Client: A phenylalanine sits amid the strands of this site, with polar and acidic side chains around it. The target is the MoaF-like domain-containing protein from Ascovirus, and the binder is a nanobody.

Target sequence: MTSSIKYPLKSATIQYSTDTFFNLKRVNFNHITINGFCNGKAYTETVQFSYKAISESVFMLWWYEYKTARTVTSVHDITNKRSYVNIFDRNSSVLYHLEGRIDEMDVSYEN

Starting nanobody: EVQLVESGGGVVQPGGSLRLSCVASRITENSDMMAWYRQTPGNQRDWLATIVGRRTRYYADSVKGRFTVSRDNAKNTVYLQMNSLRPEDTALYYCRDDTNDYWGQGTLVTVSS

Modelled complex:
Amino acid sequence: MTSSIKYPLKSATIQYSTDTFFNLKRVNFNHITINGFCNGKAYTETVQFSYKAISESVFMLWWYEYKTARTVTSVHDITNKRSYVNIFDRNSSVLYHLEGRIDEMDVSYEN
Amino acid sequence: EVQLVESGGGVVQPGGSLRLSCVASRITENSDMMAWYRQTPGNQRDWLATIVGRRTRYYADSVKGRFTVSRDNAKNTVYLQMNSLRPEDTALYYCRDDTNDYWGQGTLVTVSS
């Protein structure tokens, strides 16, 4: 397992459909700010997140969003610019499976 | 306090072009999502276009290919270039900082038939 590899994200923009897209911005080692747009409505929330490197270029991330009551597990395939996300909406008890493209990414590359 | 001020609205013939501007008083480079919306009387505001970060742009199907959103960080300004305008584009156009939930006051665009 590649547990020593750090997730390099400073920001990422991911589109799942024409009117569903998200911007993730790294705040610190374990917090991200989520700017989401879905069905004509935008929201913003800063969450504590965890991650695991699956490979040098594939990362699994997960967090809870209090404002939306959603549990999110996301896989980011950096090389292929793809994102695969499971979203459980606690209010509706619906589990969403989405696949999207990473349209923009800014990474921290420290020497 | 952030203020968003739209300008560039006016009256234009069908097929014409307009460029809307949205100037932010305090946001320089890190407003993550800036967007344009429009509203006709009696209807909800419709999303048109969003610029995310520096250069990623998303458009509603109704304006894709005709409208272009862009930004100039040095001027704290977001633009909406509107081409091939149609009478149904007549509306009050709003800029919004979707990240911080600030709305502008709107600028009126009238496409006269």
């Amino acid at each position: 397992m590649t547990s020593s590899i750090k997730y390099p994200l400073k920001s990422a923009t991911i589109q799942y459909s024409t009117d569903t897209f998200f911007n993730l911005k790294r705040v610190n080692f374990n917090h991200i700010t989520i700017n989401g747009f879905c069905n004509g409505k935008a929201y913003t929330e800063t969450v504590q997140f965890s991650y695991k490197a699956i490979s040098e270029s594939v990362f699994m991330l997960w967090w809870y969003e209090y404002k939306t009551a959603r549990t999110v597990t996301s896989v980011h395939d950096i090389t292929n610019k793809r994102s695969y996300v499971n979203i459980f909406d606690r209010n509706s008890s619906v589990l969403y499976h989405l696949e999207g493209r990473i349209d923009e990414m800014d990474v921290s590359y420290e020497n | 306090e952030v203020q968003l001020v739209e300008s560039g609205g006016g009256v234009v013939q069908p097929g014409g072009s307009l460029r809307l501007s949205c100037v932010a008083s305090r946001i320089t480079e890190n407003s993550d999502m800036m967007a344009w919306y429009r509203q006709t009387p009696g209807n909800q505001r419709d999303w048109l276009a969003t610029i995310v970060g520096r250069r990623t742009r998303y458009y509603a199907d109704s304006v894709k290919g005709r409208f272009t959103v862009s930004r100039d960080n040095a001027k704290n300004t977001v633009y909406l270039q509107m081409n091939s305008l149609r009478p149904e584009d007549t509306a009050l156009y709003y800029c919004r900082d979707d990240t911080n939930d600030y709305w502008g006051q709107g600028t009126l665009v009238t496409v006269s038939s």

Consultant: That is target F21, numbering each chain sequentially rather than by an antibody scheme. The starting binder covers it with M33 from CDR1, W47 from the framework, and T50, V52 and Y58 from CDR2. Every structure and effect here is computed, and none has been confirmed by experiment. Each mutant is compared with the parent sequence, meaning the best design so far.

Client: What does Y58L do in the binder's CDR2?

Consultant: The predicted effect is strongly negative. The tyrosine lies against target T13, Q15, F21 and D103 and hydrogen-bonds to D103. With leucine, the binder has no reliable placement, plausibly because the shorter side chain offers neither a flat ring nor a hydrogen bond.

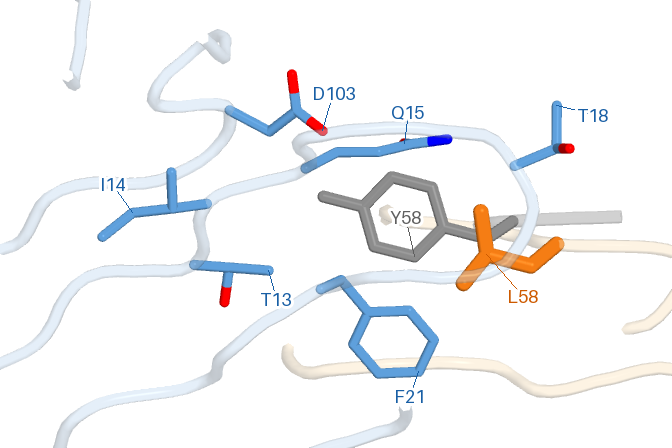
Y58L near target T13, Q15, F21 and D103, with the old side chain gray, the new one orange and target residues blue. The close-ups each come from a single predicted structure, whose polar contacts are dashed; a bond that most other predictions lack is treated as absent in the text.

Client: And R54E, in the same loop?

Consultant: It is expected to hurt badly. The arginine only grazes target E104 and D106, yet the mutant has no dependable pose. Both neighbors are acidic, so replacing a positive charge with a negative one probably creates repulsion.

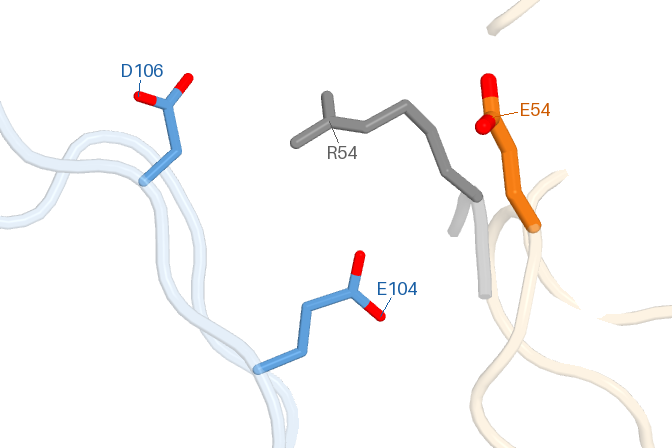
R54E beside target E104 and D106.

Client: How does V52L fare, also in CDR2?

Consultant: Its predicted effect is large and negative. Valine nestles against target T13, F21 and N23, while the leucine mutant cannot be placed with confidence. The longer side chain may fit poorly in this arrangement.

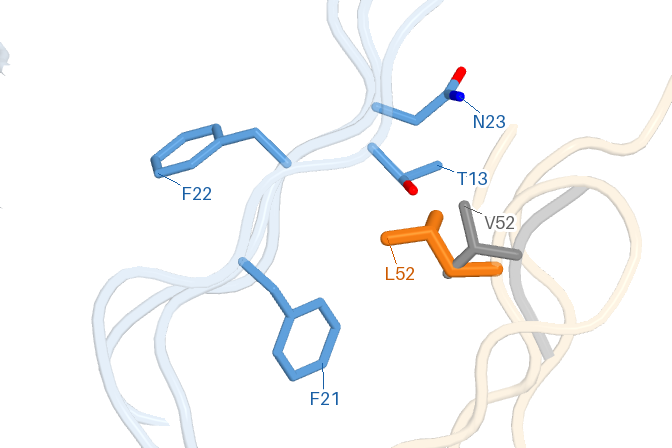
V52L with target T13, F21, F22 and N23.

Client: What about R54K+Y58W+D98G?

Consultant: Together they are expected to hurt a great deal, and no convincing complex emerges. Lysine keeps the charge near target E104 and D106, tryptophan enlarges the ring but drops the hydroxyl facing D103, and glycine removes the CDR3 side chain touching A42. Any of them could be responsible.

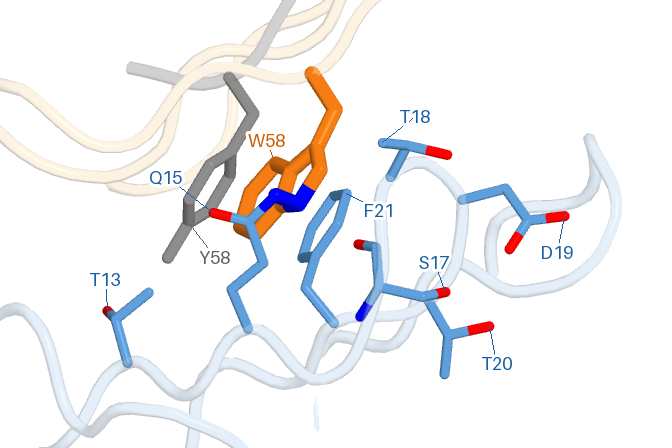
Y58W among target T13, Q15, D19 and F21.

Client: What happens with T56A+Y58K in CDR2?

Consultant: The predicted effect is positive, and this becomes the parent sequence. The binder shifts. Position 56 trades contact with target T13 and a hydrogen bond to E104 for packing on F21. Lysine 58 leaves the tyrosine's site to form a salt bridge with target D19 and lie along F37 and G40, while binder M33 and W47 come off F21. The new charge pair may offset those losses, though neither mutation can be credited alone.

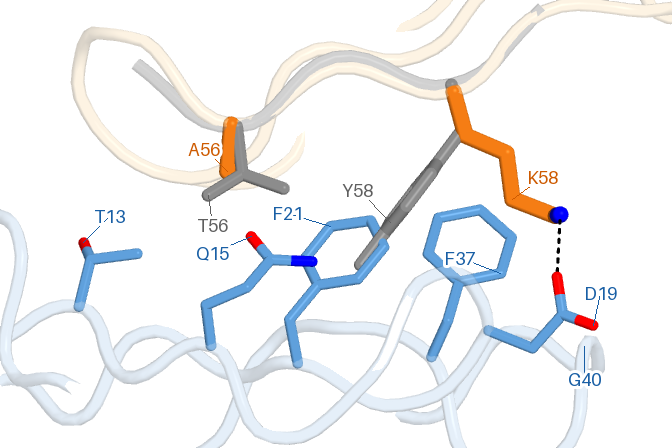
T56A+Y58K near target D19, F21, F37 and G40, with the old binder laid onto the new pose.

Client: From there, V52L+R55K+A56Y, all in CDR2?

Consultant: That combination is expected to hurt. Tyrosine 56 reaches target T13, Q15, F21 and E104 and hydrogen-bonds to D103, with which lysine 55 forms a salt bridge. Leucine 52 is accommodated this time, gaining target F22 but losing G36 and F37. Binder D32 loses its salt bridge to target K25, and binder E29 takes it up. Evidently, new contacts need not add up to a better fit.

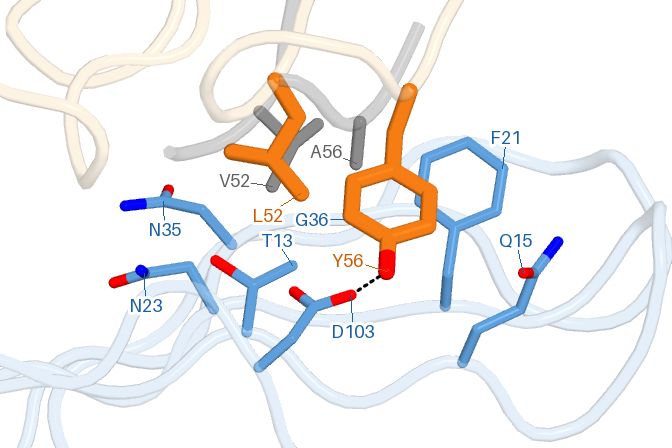
V52L and A56Y with target T13, Q15, F21, N23 and D103.

Client: What is predicted for R57P?

Consultant: A strongly negative effect. This CDR2 arginine hardly reaches target F21, so lost contact does little to explain why the pose becomes uncertain. Proline restricts the backbone and lacks an amide hydrogen, which may distort this stretch of the binder.

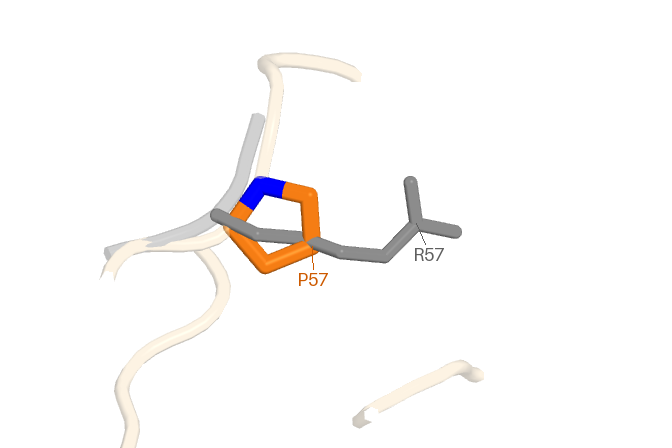
R57P, with the mutant laid onto the earlier design's pose and no target residue close enough to draw.

Client: How about E29Y+N30D+R54K+A56T?

Consultant: These are expected to hurt severely, leaving no trustworthy pose. In the parent's CDR1, E29 makes a backbone hydrogen bond to target K25, and N30 skims K25, V27 and N35. In CDR2, A56 touches target F21, and R54 now engages E104 and forms a salt bridge with D106. Lysine may not reproduce arginine's geometry, but the other mutations cloud that inference.

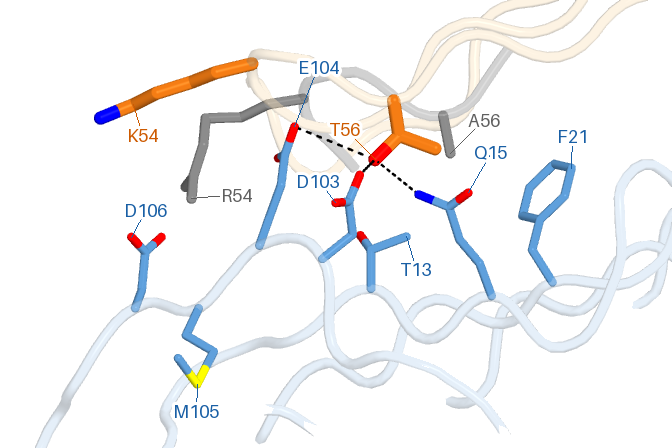
A56T and R54K near target F21, E104 and D106.

Client: And N30Q+R55Q+R57M+T99S?

Consultant: The predicted effect is heavily negative, with the binder's position unresolved. N30 and R57 are marginal contacts, but R55 hydrogen-bonds to target D103 and E104 through backbone atoms, and T99 in CDR3 packs against and hydrogen-bonds to target N35. Removing positive charge near an acidic strand could contribute, although no mutation is isolated.

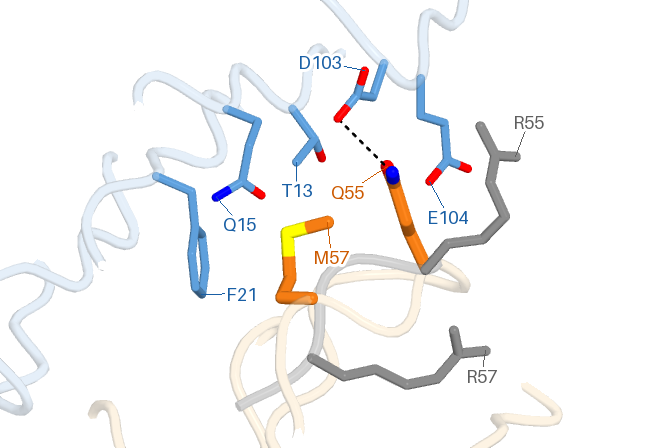
R55Q and R57M near target F21, D103 and E104.

Client: What does D98E do in CDR3?

Consultant: It is expected to help, and it joins the parent sequence. Both acids merely brush target T44, and elsewhere binder R55 stops packing against target E104. The contacts do not explain the gain.

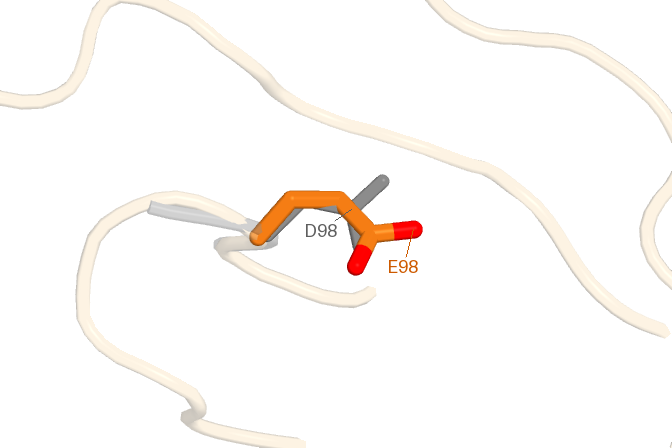
D98E, with no target residue close enough to draw.

Client: What about R55N+T99V?

Consultant: The pair has a large negative predicted effect. Asparagine 55 keeps the backbone hydrogen bond to target E104, but valine 99 cannot make threonine's hydrogen bond to N35 and only grazes N35 and T44. Binder V52 picks up target N35 and binder K58 picks up F21, apparently without compensating in this pose.

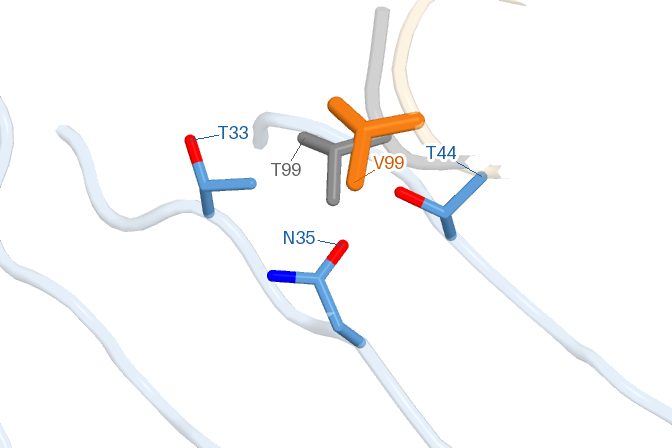
T99V beside target T33, N35 and T44.

Client: How does D32Y+R55S+R57N+K58E come out?

Consultant: It is expected to hurt greatly, and no pose is credible. Tyrosine 32 removes CDR1's salt bridge to target K25, while glutamate 58 puts an acid where lysine paired with target D19. The arginines touching target E104 and skimming F21 go too. The more negative CDR2 probably suits this acidic surface poorly, but the blame cannot be divided.

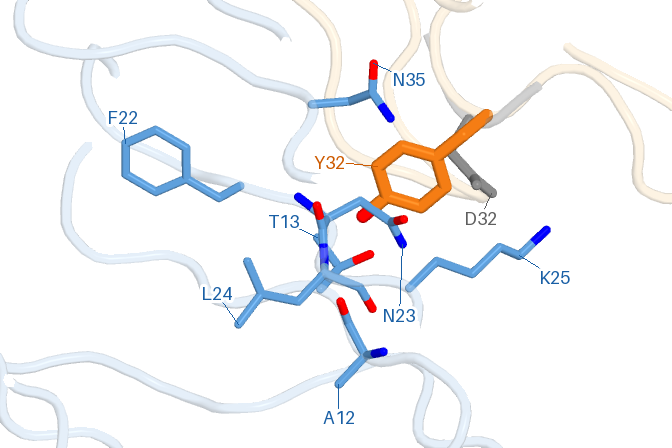
D32Y near target N23, K25 and N35, with the mutant laid onto the earlier design's pose.

Client: And R55N+K58Y+T99V?

Consultant: Here the predicted effect is positive, giving a new parent sequence. The pose shifts, and position 58 leaves target D19, F37 and G40 to pack on T13, Q15, F21 and D103, hydrogen-bonding to D103 again. Binder M33 and W47 return to target F21. Asparagine 55 keeps its backbone bond to E104, and valine 99 packs on N35 and T44 in place of threonine's hydrogen bond. Since R55N+T99V fares badly without it, K58Y makes the difference, probably by favoring a pose that suits the other mutations.

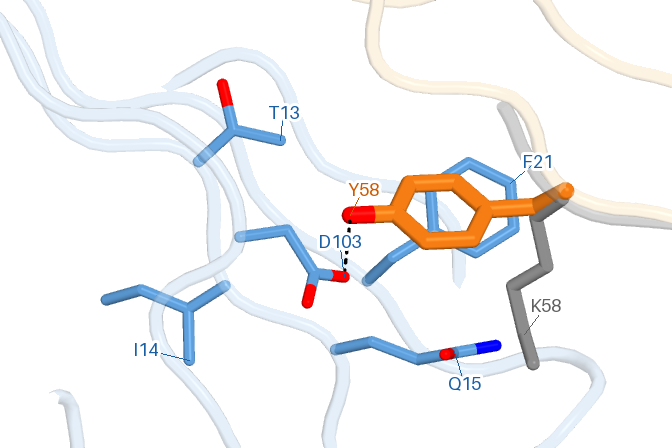
K58Y with target T13, Q15, F21 and D103, with the old binder laid onto the new pose.

Client: What does Y58E do to that parent?

Consultant: It is expected to hurt sharply, and the binder loses its defined placement. The ring against target F21 and the hydrogen bond to D103 are gone. An acid is also likely to be repelled by target D103 or D19, the partners of tyrosine and lysine here.

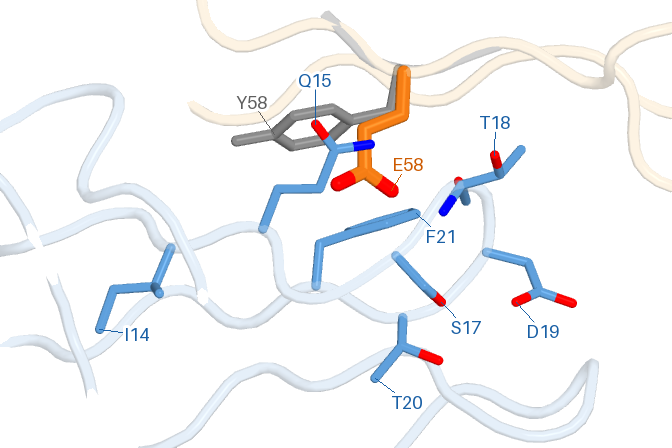
Y58E near target Q15, D19 and F21, with the mutant laid onto the earlier design's pose.

Client: What about E98D+V99T, restoring the starting CDR3?

Consultant: The predicted effect is strongly negative. Either acid at 98 touches target A42, but threonine 99 barely reaches N35 and T44, where valine packs. Binder D32 also loses packing on target K25. Valine may fill this spot better in the present pose, though D98E helps earlier by itself, so either reversal could matter.

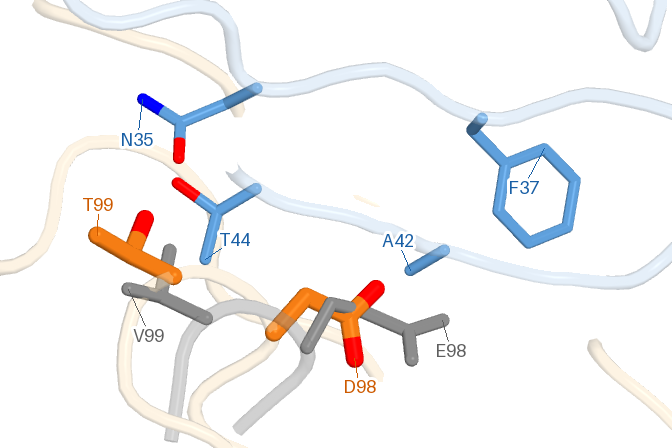
E98D+V99T with target N35, F37, A42 and T44.

Client: How does T28I+D32N+N100H+D101E fare?

Consultant: It is expected to help, and all four mutations enter the parent sequence. Position 32 exchanges packing and a salt bridge with target K25 for a hydrogen bond to N23, a natural partner for another amide. Binder M33 gains target F37, while V52 loses T13 and F21. Position 28 in CDR1 and positions 100 and 101 in CDR3 make no lasting target contact before or after. D32N is the visible change, but indirect effects from the others remain possible.

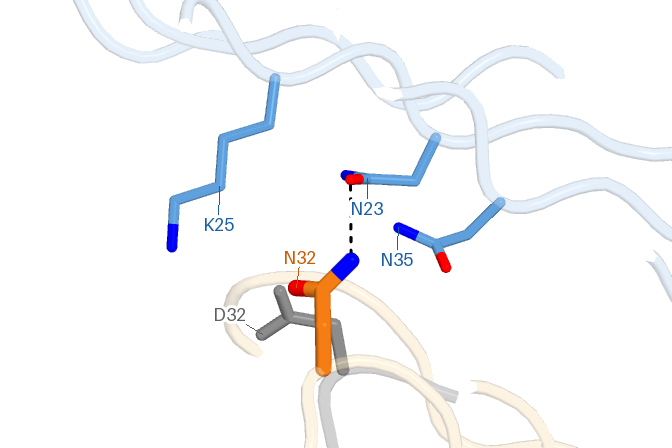
D32N with target N23, K25 and N35.

Client: And N32H+G53W+Y59N?

Consultant: The predicted effect is negative, by a wide margin. The pose shifts, and histidine 32 hydrogen-bonds to target N35 and T44 instead of N23. In CDR2, tryptophan 53 bonds to N23 and packs on K25, where glycine makes only glancing contacts, and position 59 still skims T18. Binder R54 loses its bonds to target E104 and D106, and M33 loses F37. The added bulk may pry CDR2 off the acidic strand.

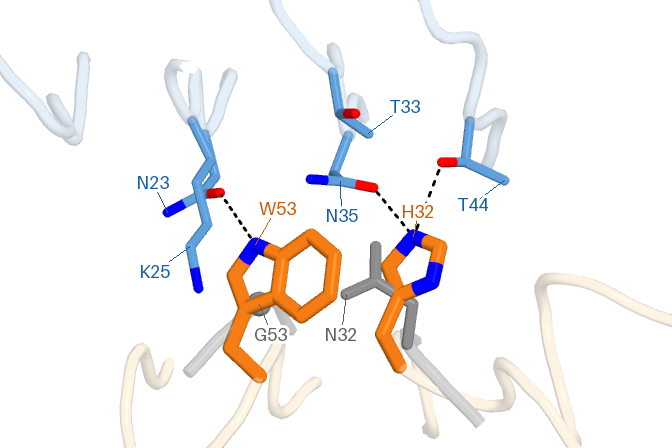
G53W and N32H with target N23, K25, N35 and T44, with the old binder laid onto the new pose.

Client: Which design is best overall?

Consultant: The one carrying T28I+D32N+R55N+T56A+D98E+T99V+N100H+D101E. Its modelled interface is confident, and it is predicted to be far better than the start.

Final nanobody: EVQLVESGGGVVQPGGSLRLSCVASRIIENSNMMAWYRQTPGNQRDWLATIVGRNARYYADSVKGRFTVSRDNAKNTVYLQMNSLRPEDTALYYCRDEVHEYWGQGTLVTVSS

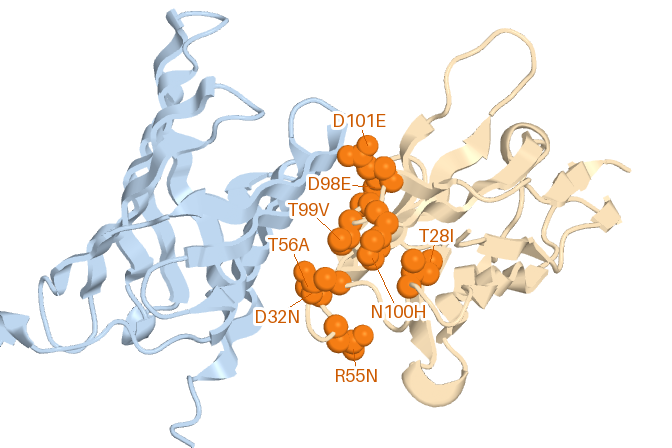
The whole final complex, with the target pale blue, the binder pale orange and side chains that differ from the start as orange spheres.

Client: So what does this target want from a binder?

Consultant: The predictions favor hydrophobic cover for target F21 and F37, supplied by binder M33 and W47, with T50 also on F21. They favor tyrosine at 58, lying on F21 and hydrogen-bonding to D103. Lysine there is workable alongside A56 in a different pose, whereas leucine and glutamate fare badly.

Along the target's acidic strand, they favor arginine at 54 pairing with D106, and backbone hydrogen bonds from binder positions 54 to 56 to E104. The best design keeps G53 and A56 small, with compact V52 and polar N32 against target N23. In CDR3 it has glutamate at 98 beside target A42, and valine at 99, whose value appears to depend on the pose.

The predictions argue against acids at 54 or 58, proline at 57 and leucine at 52. Bulky residues at 53 or 56 and lysine at 54 also look unfavorable, though that evidence comes only from combined mutations.